The target is a CdiI immunity protein domain-containing protein from Streptomycetaceae.

Target sequence: MTPAYSSLTRALADALVDVAWFIDGADDEQMDPDDAVKALEGIGATLGRLSHDQRSELLGVLGAMAEAEGDAVRREFLSAFPGTSDFSMSDRLSREVQRQT

Starting antibody Fv: VH: QITLKESGPTLVKPTQTLTLTCTFSGFPLKSKLLRISWIRQPPGKALEWLASIRSTDQKFYNPSLKSRLTVTKDTSKNQVVLTMTNMDPVDTATYYCARSTWFGFDYWGQGTLVTVSS VL: DIQMTQSPSSLSTSVGDRVTITCRASQDIGFNLAWYQQKPGKAPKLLIYDAFVLQSGVASRFSGSGSGTDFTFTISSLQPEDVATYFCQQTLSNPLTFGQGTKLEIK

Computed backbone of the complex, before any changes:
Amino acid sequence: MTPAYSSLTRALADALVDVAWFIDGADDEQMDPDDAVKALEGIGATLGRLSHDQRSELLGVLGAMAEAEGDAVRREFLSAFPGTSDFSMSDRLSREVQRQT
Amino acid sequence: QITLKESGPTLVKPTQTLTLTCTFSGFPLKSKLLRISWIRQPPGKALEWLASIRSTDQKFYNPSLKSRLTVTKDTSKNQVVLTMTNMDPVDTATYYCARSTWFGFDYWGQGTLVTVSS
Amino acid sequence: DIQMTQSPSSLSTSVGDRVTITCRASQDIGFNLAWYQQKPGKAPKLLIYDAFVLQSGVASRFSGSGSGTDFTFTISSLQPEDVATYFCQQTLSNPLTFGQGTKLEIK
Repeated sequence: MTPAYSSLTRALADALVDVAWFIDGADDEQMDPDDAVKALEGIGATLGRLSHDQRSELLGVLGAMAEAEGDAVRREFLSAFPGTSDFSMSDRLSREVQRQT
Repeated sequence: QITLKESGPTLVKPTQTLTLTCTFSGFPLKSKLLRISWIRQPPGKALEWLASIRSTDQKFYNPSLKSRLTVTKDTSKNQVVLTMTNMDPVDTATYYCARSTWFGFDYWGQGTLVTVSS
Repeated sequence: DIQMTQSPSSLSTSVGDRVTITCRASQDIGFNLAWYQQKPGKAPKLLIYDAFVLQSGVASRFSGSGSGTDFTFTISSLQPEDVATYFCQQTLSNPLTFGQGTKLEIK
């Protein structure tokens, strides 16, 4: 029997990661690779707008998920999940970056 | 055991074309989150990003050098290849390949010094 | 292009001292900043990403802070093995750009 999630944030993170995991692993017959990259970049862009405290909370949740993950390939994905923002996010989202202290 | 290693010539004459190969292991270039990038560092100077390639074959180039750069991959060999045309002594640098995800270059090769001189 | 300016360019201090290095971006980059350590003759090593997040396996004496245009990298208590050059890098937009580096030496 699966226990209830420890937090809403953990539950939403699990759901988000499951969807992102499917998109990342989809072959070209399941999903256009350009569309898959756009979807993953969109997730990264949204997460790039988190405040300092919100990002710290999410990274703590993702860290716990990675520590509990038994599959090595999925664990690596979890470790990389918070963002590959160095290229594609910049062109679309630089004007929307939030300031935090 | 993620590793990357650069290979190619260490001495190139001005005007020649440089071809460098990055051979990586410990991960496949399959995830759409991953990129393999080329970065160079002239002696005593700042790092300069050159090019990147994604598993989907999407390619990115530094605009200041784009006319001189080509990046390609061979995923069956775990290799990424950089070609840079019309080399000049100012291009003397250590050339690195590196892996990136959403947040930076988490694994780097050891680098290869390429000297451009007559 | 986003220019990254580090200060100081070099720094000499004693083991156990607190080290502070700053990095300024020419425009607002949010939290999109990484810090690297590069020892002589070696490739850079990622220490910090997203301005403040410590890379796995990196010692807790290293930390980062800041957002927008002004960023700070701190070593809380300098160790002998920390002799290196430290670089910031903006991760927001192409072309990706690096600070010119801060050479750290121990007296």

All structures and outcomes here are predicted, and none is measured.

The first round tries tyrosine in place of H:Lys32 and histidine in place of H:Leu33 (H: and L: mark the sequentially numbered heavy and light chains; target residues are unprefixed). This CDR-H1 pair merits attention because it greatly impairs predicted binding. In the baseline, the best design so far, the lysine hydrogen-bonds to the backbone of Asp24 and Ala26, and the leucine rests against Leu40 and Phe77. The variant cannot be placed reliably, and neither change can be blamed alone.

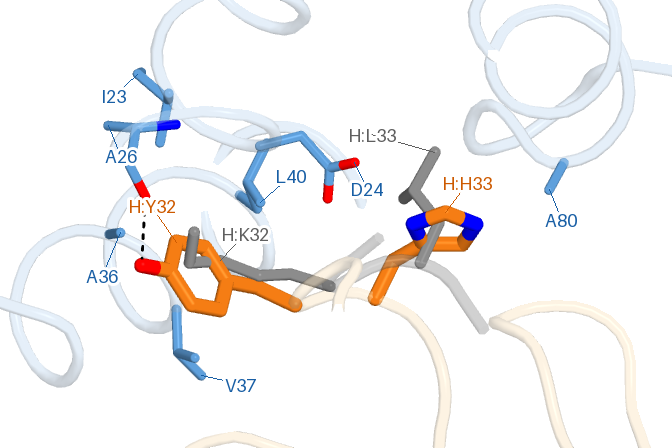
H:Tyr32 and H:Leu33's replacement, histidine, near Asp24 and Leu40, with old side chains gray, new ones orange and target residues blue. Throughout, dashed lines are the polar contacts of just the one model drawn; the text follows the consensus of the predictions, so the two can differ.

With tyrosine in place of H:Phe105 and leucine in place of L:Phe31, the modelled grip stays about the same. Neither ring at the CDR-H3 position makes lasting contact. As the pose shifts, the CDR-L1 position trades Ser51 and His52 for Arg55, apparently an even exchange.

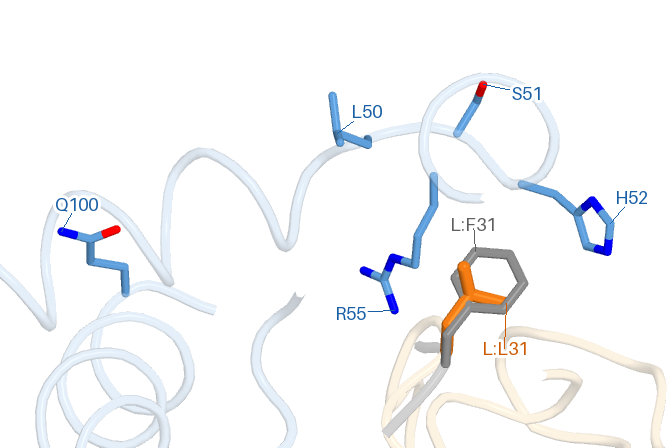
Leucine in place of L:Phe31, near Ser51, His52 and Arg55.

With lysine in place of H:Arg35 in CDR-H1, computed binding comes out about equal to the baseline. The pose moves and the arginine's salt bridge to Glu41 disappears, suggesting that this bridge is dispensable.

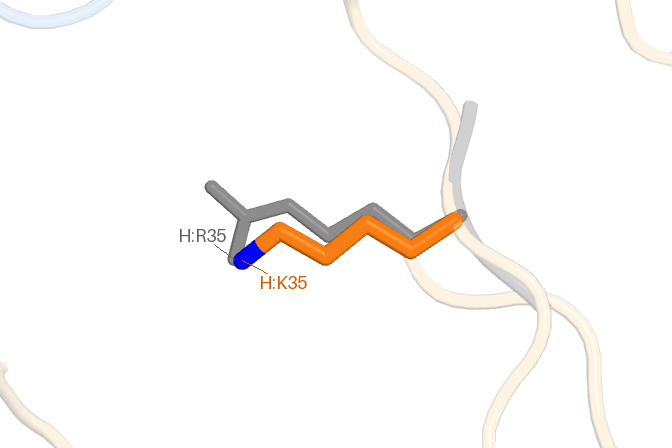
Lysine in place of H:Arg35, with the old binder laid onto the new pose.

Tyrosine in place of H:Phe60 (CDR-H2) and glycine in place of L:Ala51 (CDR-L2) produce tighter predicted binding, and both enter the baseline. The tyrosine only grazes Val37 and Glu41, and the glycine makes no steady contact. The gain may come from a shifted pose, in which H:Gln58 hydrogen-bonds to Asp34 and meets Val37, although H:Arg99 loses its salt bridge to Glu76.

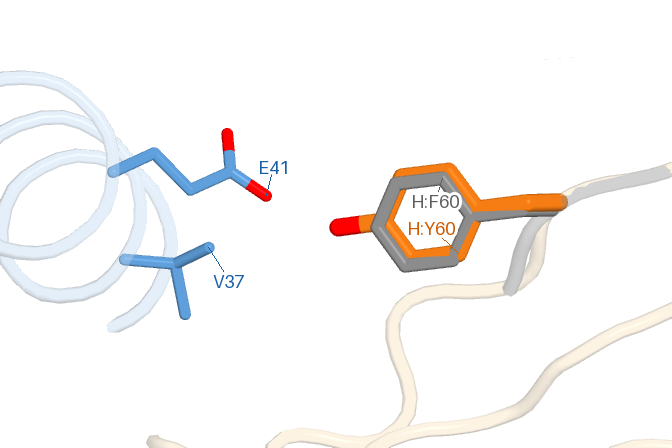
Tyrosine in place of H:Phe60, near Val37 and Glu41, with the old binder superposed.

Between the baseline and a variant with glycine in place of H:Trp102, the better predicted binder is by far the variant, which is carried forward. This CDR-H3 tryptophan covers Leu40, Gly44, Phe81 and Pro82, whereas glycine merely brushes Gly83 and Thr84. Removing the bulk plausibly lets the antibody settle better: H:Pro28 and H:Lys30 now reach Val73, and H:Leu33 reaches Phe81.

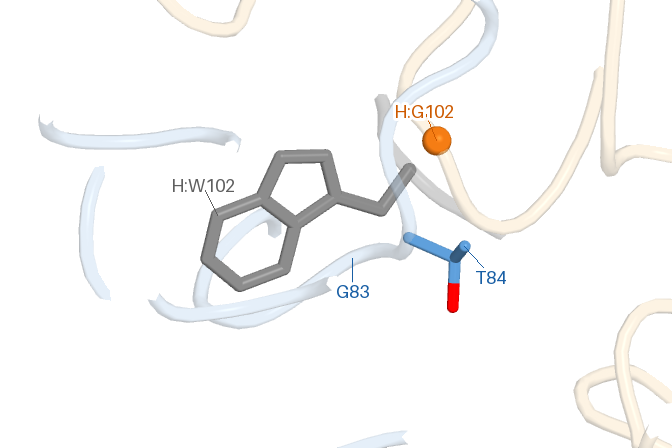
Glycine in place of H:Trp102, near Gly83 and Thr84, with the old binder superposed.

Phenylalanine in place of H:Tyr60, with tyrosine in place of L:Thr91 in CDR-L3, is instructive because it sharply weakens modelled binding. The phenylalanine gains Phe87, and the light-chain position remains in slight contact. Losses elsewhere may matter more, including the H:Gln58 bond to Asp34 and H:Leu33 packing against Phe81.

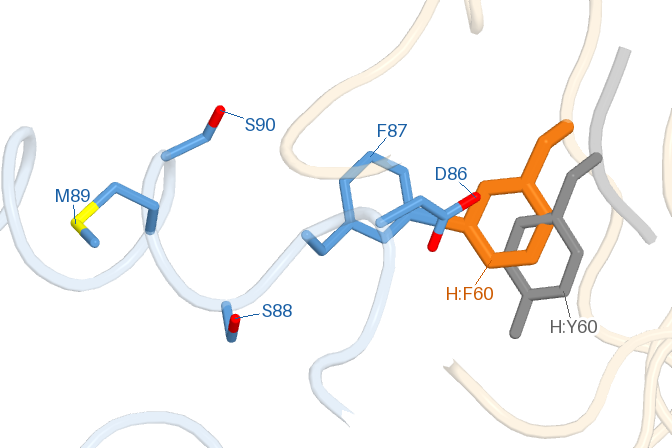
Phenylalanine in place of H:Tyr60, near Phe87, Ser88 and Met89.

With lysine in place of H:Arg35, phenylalanine in place of H:Thr101, tyrosine in place of L:Thr91 and leucine in place of L:Asn94, the binder is expected to grip better. All four are kept. The lysine exchanges salt bridges to Glu41 and Asp86 for packing against Phe87. The CDR-L3 leucine joins it there and hydrogen-bonds through its backbone to Ser90. In CDR-H3, the phenylalanine extends contact from Ala80 to Glu76 and Phe77. Broader nonpolar contact probably helps, though this round cannot apportion credit.

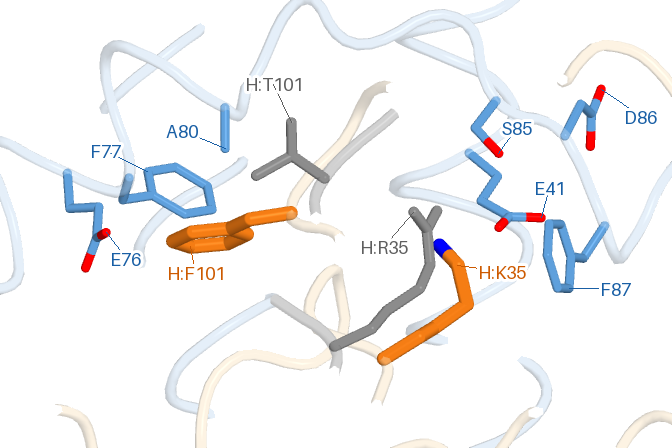
Lysine in place of H:Arg35 and phenylalanine in place of H:Thr101, with Glu41, Phe77 and Phe87.

With asparagine in place of H:Gly102 and leucine in place of L:Tyr91, predicted binding comes out weaker than the baseline's. The glycine's backbone hydrogen bond to Thr84 is lost, and both new side chains only skim the target. A new salt bridge from H:Lys35 to Asp86 evidently does not compensate.

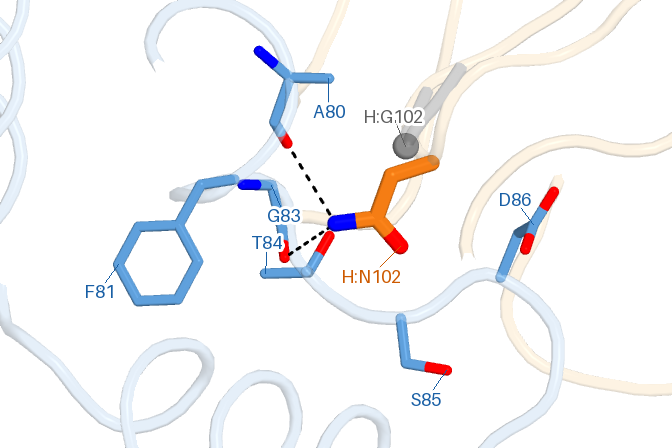
Asparagine in place of H:Gly102, near Ala80, Thr84 and Ser85.

Tyrosine in place of H:Phe103 and histidine in place of L:Ser93 produce roughly equivalent computed binding, so the baseline stands. They add hydrogen bonds to the Ser79 backbone and to Asp86, respectively, but L:Asn32 loses its bond to Thr84, perhaps cancelling the gain.

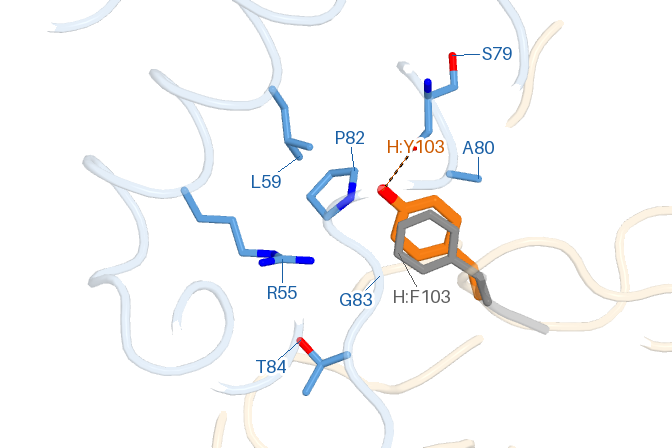
Tyrosine in place of H:Phe103, near Ser79, Ala80 and Gly83.

Of the baseline and a variant with tryptophan in place of H:Tyr60, the better modelled binder is the baseline. The larger ring loses Phe87 and seems to unsettle CDR-H2, since H:Thr56 leaves Pro33 and H:Gln58 loses both Val37 and its bond to Asp34.

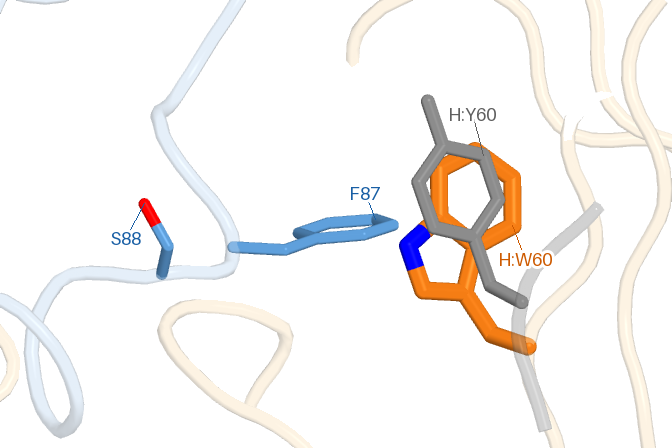
Tryptophan in place of H:Tyr60, near Phe87 and Ser88.

Threonine in place of H:Phe101 deserves a look because it impairs predicted binding. This lone reversion keeps Ala80 but gives up Glu76 and Phe77, indicating that the ring's reach along this target helix contributes in its own right.

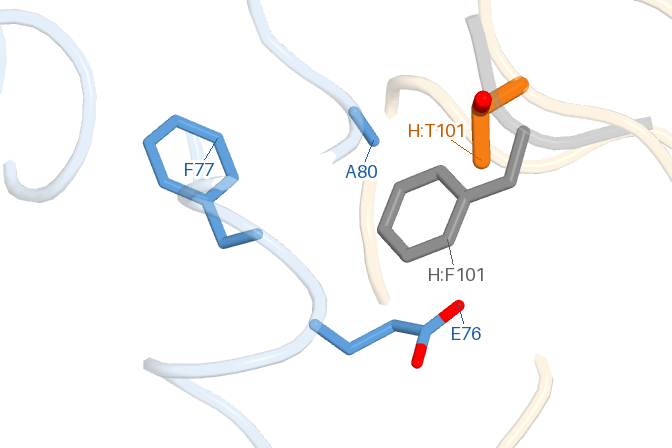
Threonine in place of H:Phe101, near Glu76, Phe77 and Ala80.

With threonine in place of H:Phe101, tryptophan in place of H:Gly102, tyrosine in place of H:Phe103 and tyrosine in place of L:Phe31, the computed grip is far worse. H:Trp102 and L:Tyr31 gain hydrogen bonds to the target backbone, but the pose shifts, two bonds to Thr84 break, and H:Lys35 and L:Leu94 leave Phe87. This fits the earlier single changes at heavy-chain positions 101 and 102.

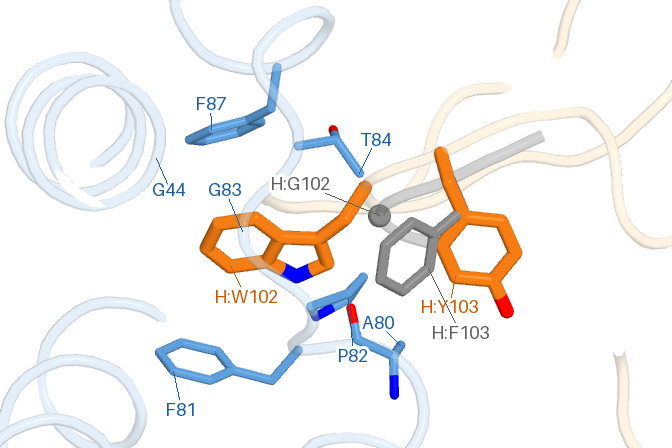
Tryptophan in place of H:Gly102 and tyrosine in place of H:Phe103, near Ala80, Pro82 and Thr84.

With leucine in place of L:Asn32 in CDR-L1, modelled binding falls below the baseline. The asparagine both hydrogen-bonds to Thr84 and lies against it. Leucine is similar in size but lacks the amide, which likely explains the loss.

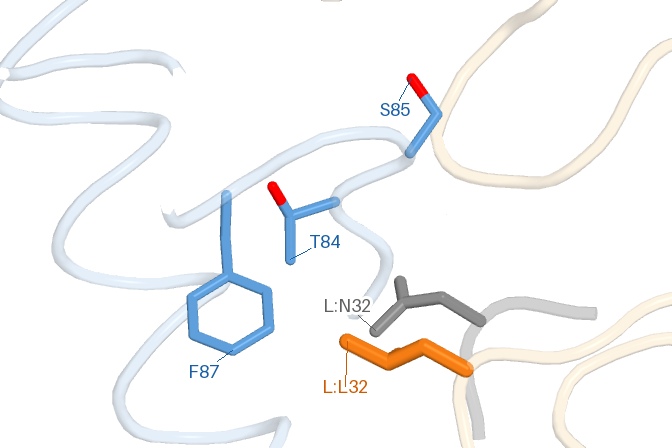
Leucine in place of L:Asn32, near Thr84.

Tryptophan in place of H:Phe103 and threonine in place of L:Phe52 give predicted binding comparable to the baseline's, and neither is kept. Tryptophan retains Pro82 and Gly83 and bonds to the Ser79 backbone, while threonine loses His52. These effects may be small or may offset each other.

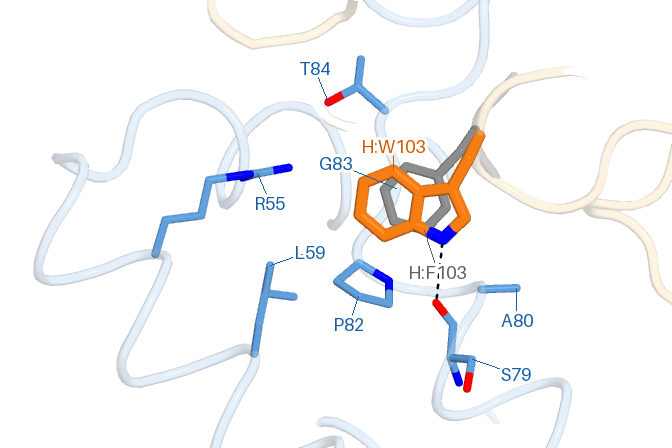
Tryptophan in place of H:Phe103, near Ser79, Pro82 and Gly83.

Between the baseline and a variant with glutamine in place of L:Asp50 and aspartate in place of L:Phe52, the better predicted binder is the baseline. Neutral glutamine cannot keep the CDR-L2 salt bridge to Arg55, and the new aspartate's hydrogen bond to His52 appears insufficient to replace it.

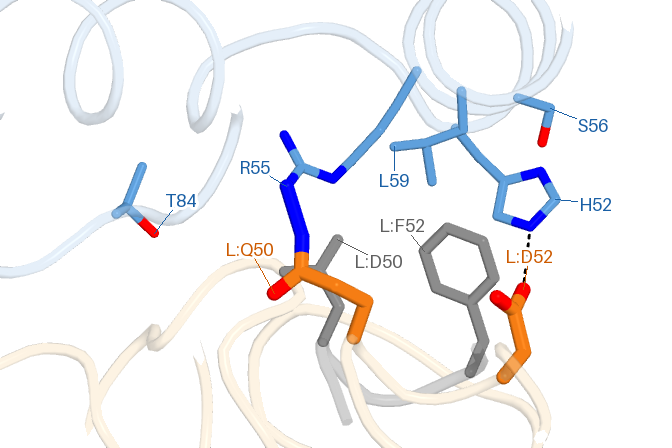
Glutamine in place of L:Asp50 and aspartate in place of L:Phe52, near His52 and Arg55.

Tryptophan in place of both H:Thr56 and H:Tyr60 is of interest because it weakens computed binding. H:Trp56 keeps Pro33 and adds Val37 and a bond to Asp34, while H:Trp60 this time retains Phe87. Yet H:Gln58 again loses its bond to Asp34, a possible cost common to every replacement of H:Tyr60.

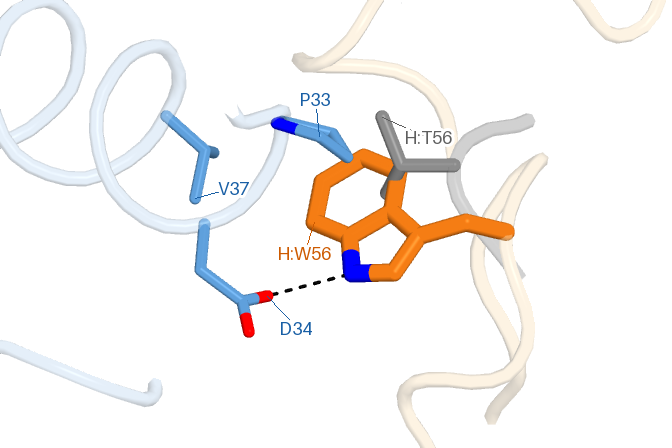
Tryptophan in place of H:Thr56, near Pro33, Asp34 and Val37.

The best design comes from the seventh round and is predicted to bind far better than the start. It carries H:Lys35, H:Tyr60, H:Phe101, H:Gly102, L:Gly51, L:Tyr91 and L:Leu94.

Final sequence: VH: QITLKESGPTLVKPTQTLTLTCTFSGFPLKSKLLKISWIRQPPGKALEWLASIRSTDQKYYNPSLKSRLTVTKDTSKNQVVLTMTNMDPVDTATYYCARSFGFGFDYWGQGTLVTVSS VL: DIQMTQSPSSLSTSVGDRVTITCRASQDIGFNLAWYQQKPGKAPKLLIYDGFVLQSGVASRFSGSGSGTDFTFTISSLQPEDVATYFCQQYLSLPLTFGQGTKLEIK

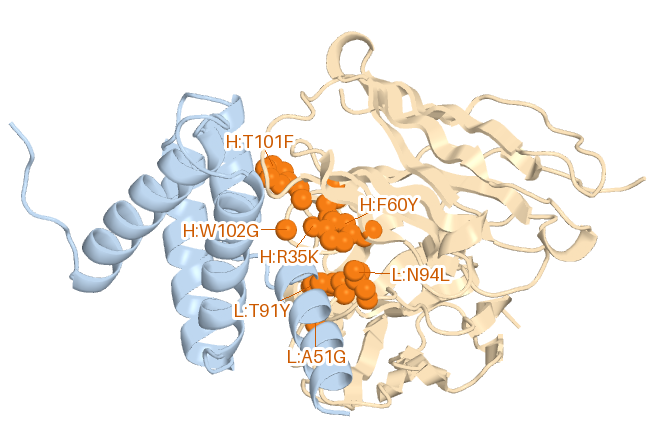
The final complex, with the target pale blue, the binder pale orange and changed side chains as orange spheres.

Against this target, the predictions favor a CDR-H3 with glycine between two aromatic residues: H:Phe101 against Glu76, Phe77 and Ala80, H:Gly102 bonded to the Thr84 backbone, and a ring at H:103, where three kinds appear tolerated. They also favor H:Tyr60, which surrounds Phe87 together with H:Lys35, L:Leu94 and L:Leu96.

The preferred polar partners are amides at L:Asn32 for Thr84 and probably H:Gln58 for Asp34. Paired changes further suggest keeping an acid at L:Asp50 for Arg55, H:Lys32 for the backbone around Asp24, and nonpolar H:Leu33 for Leu40 and Phe77. The predictions discourage bulk at H:102, tryptophan at H:60, and added contacts that come at the expense of these established ones.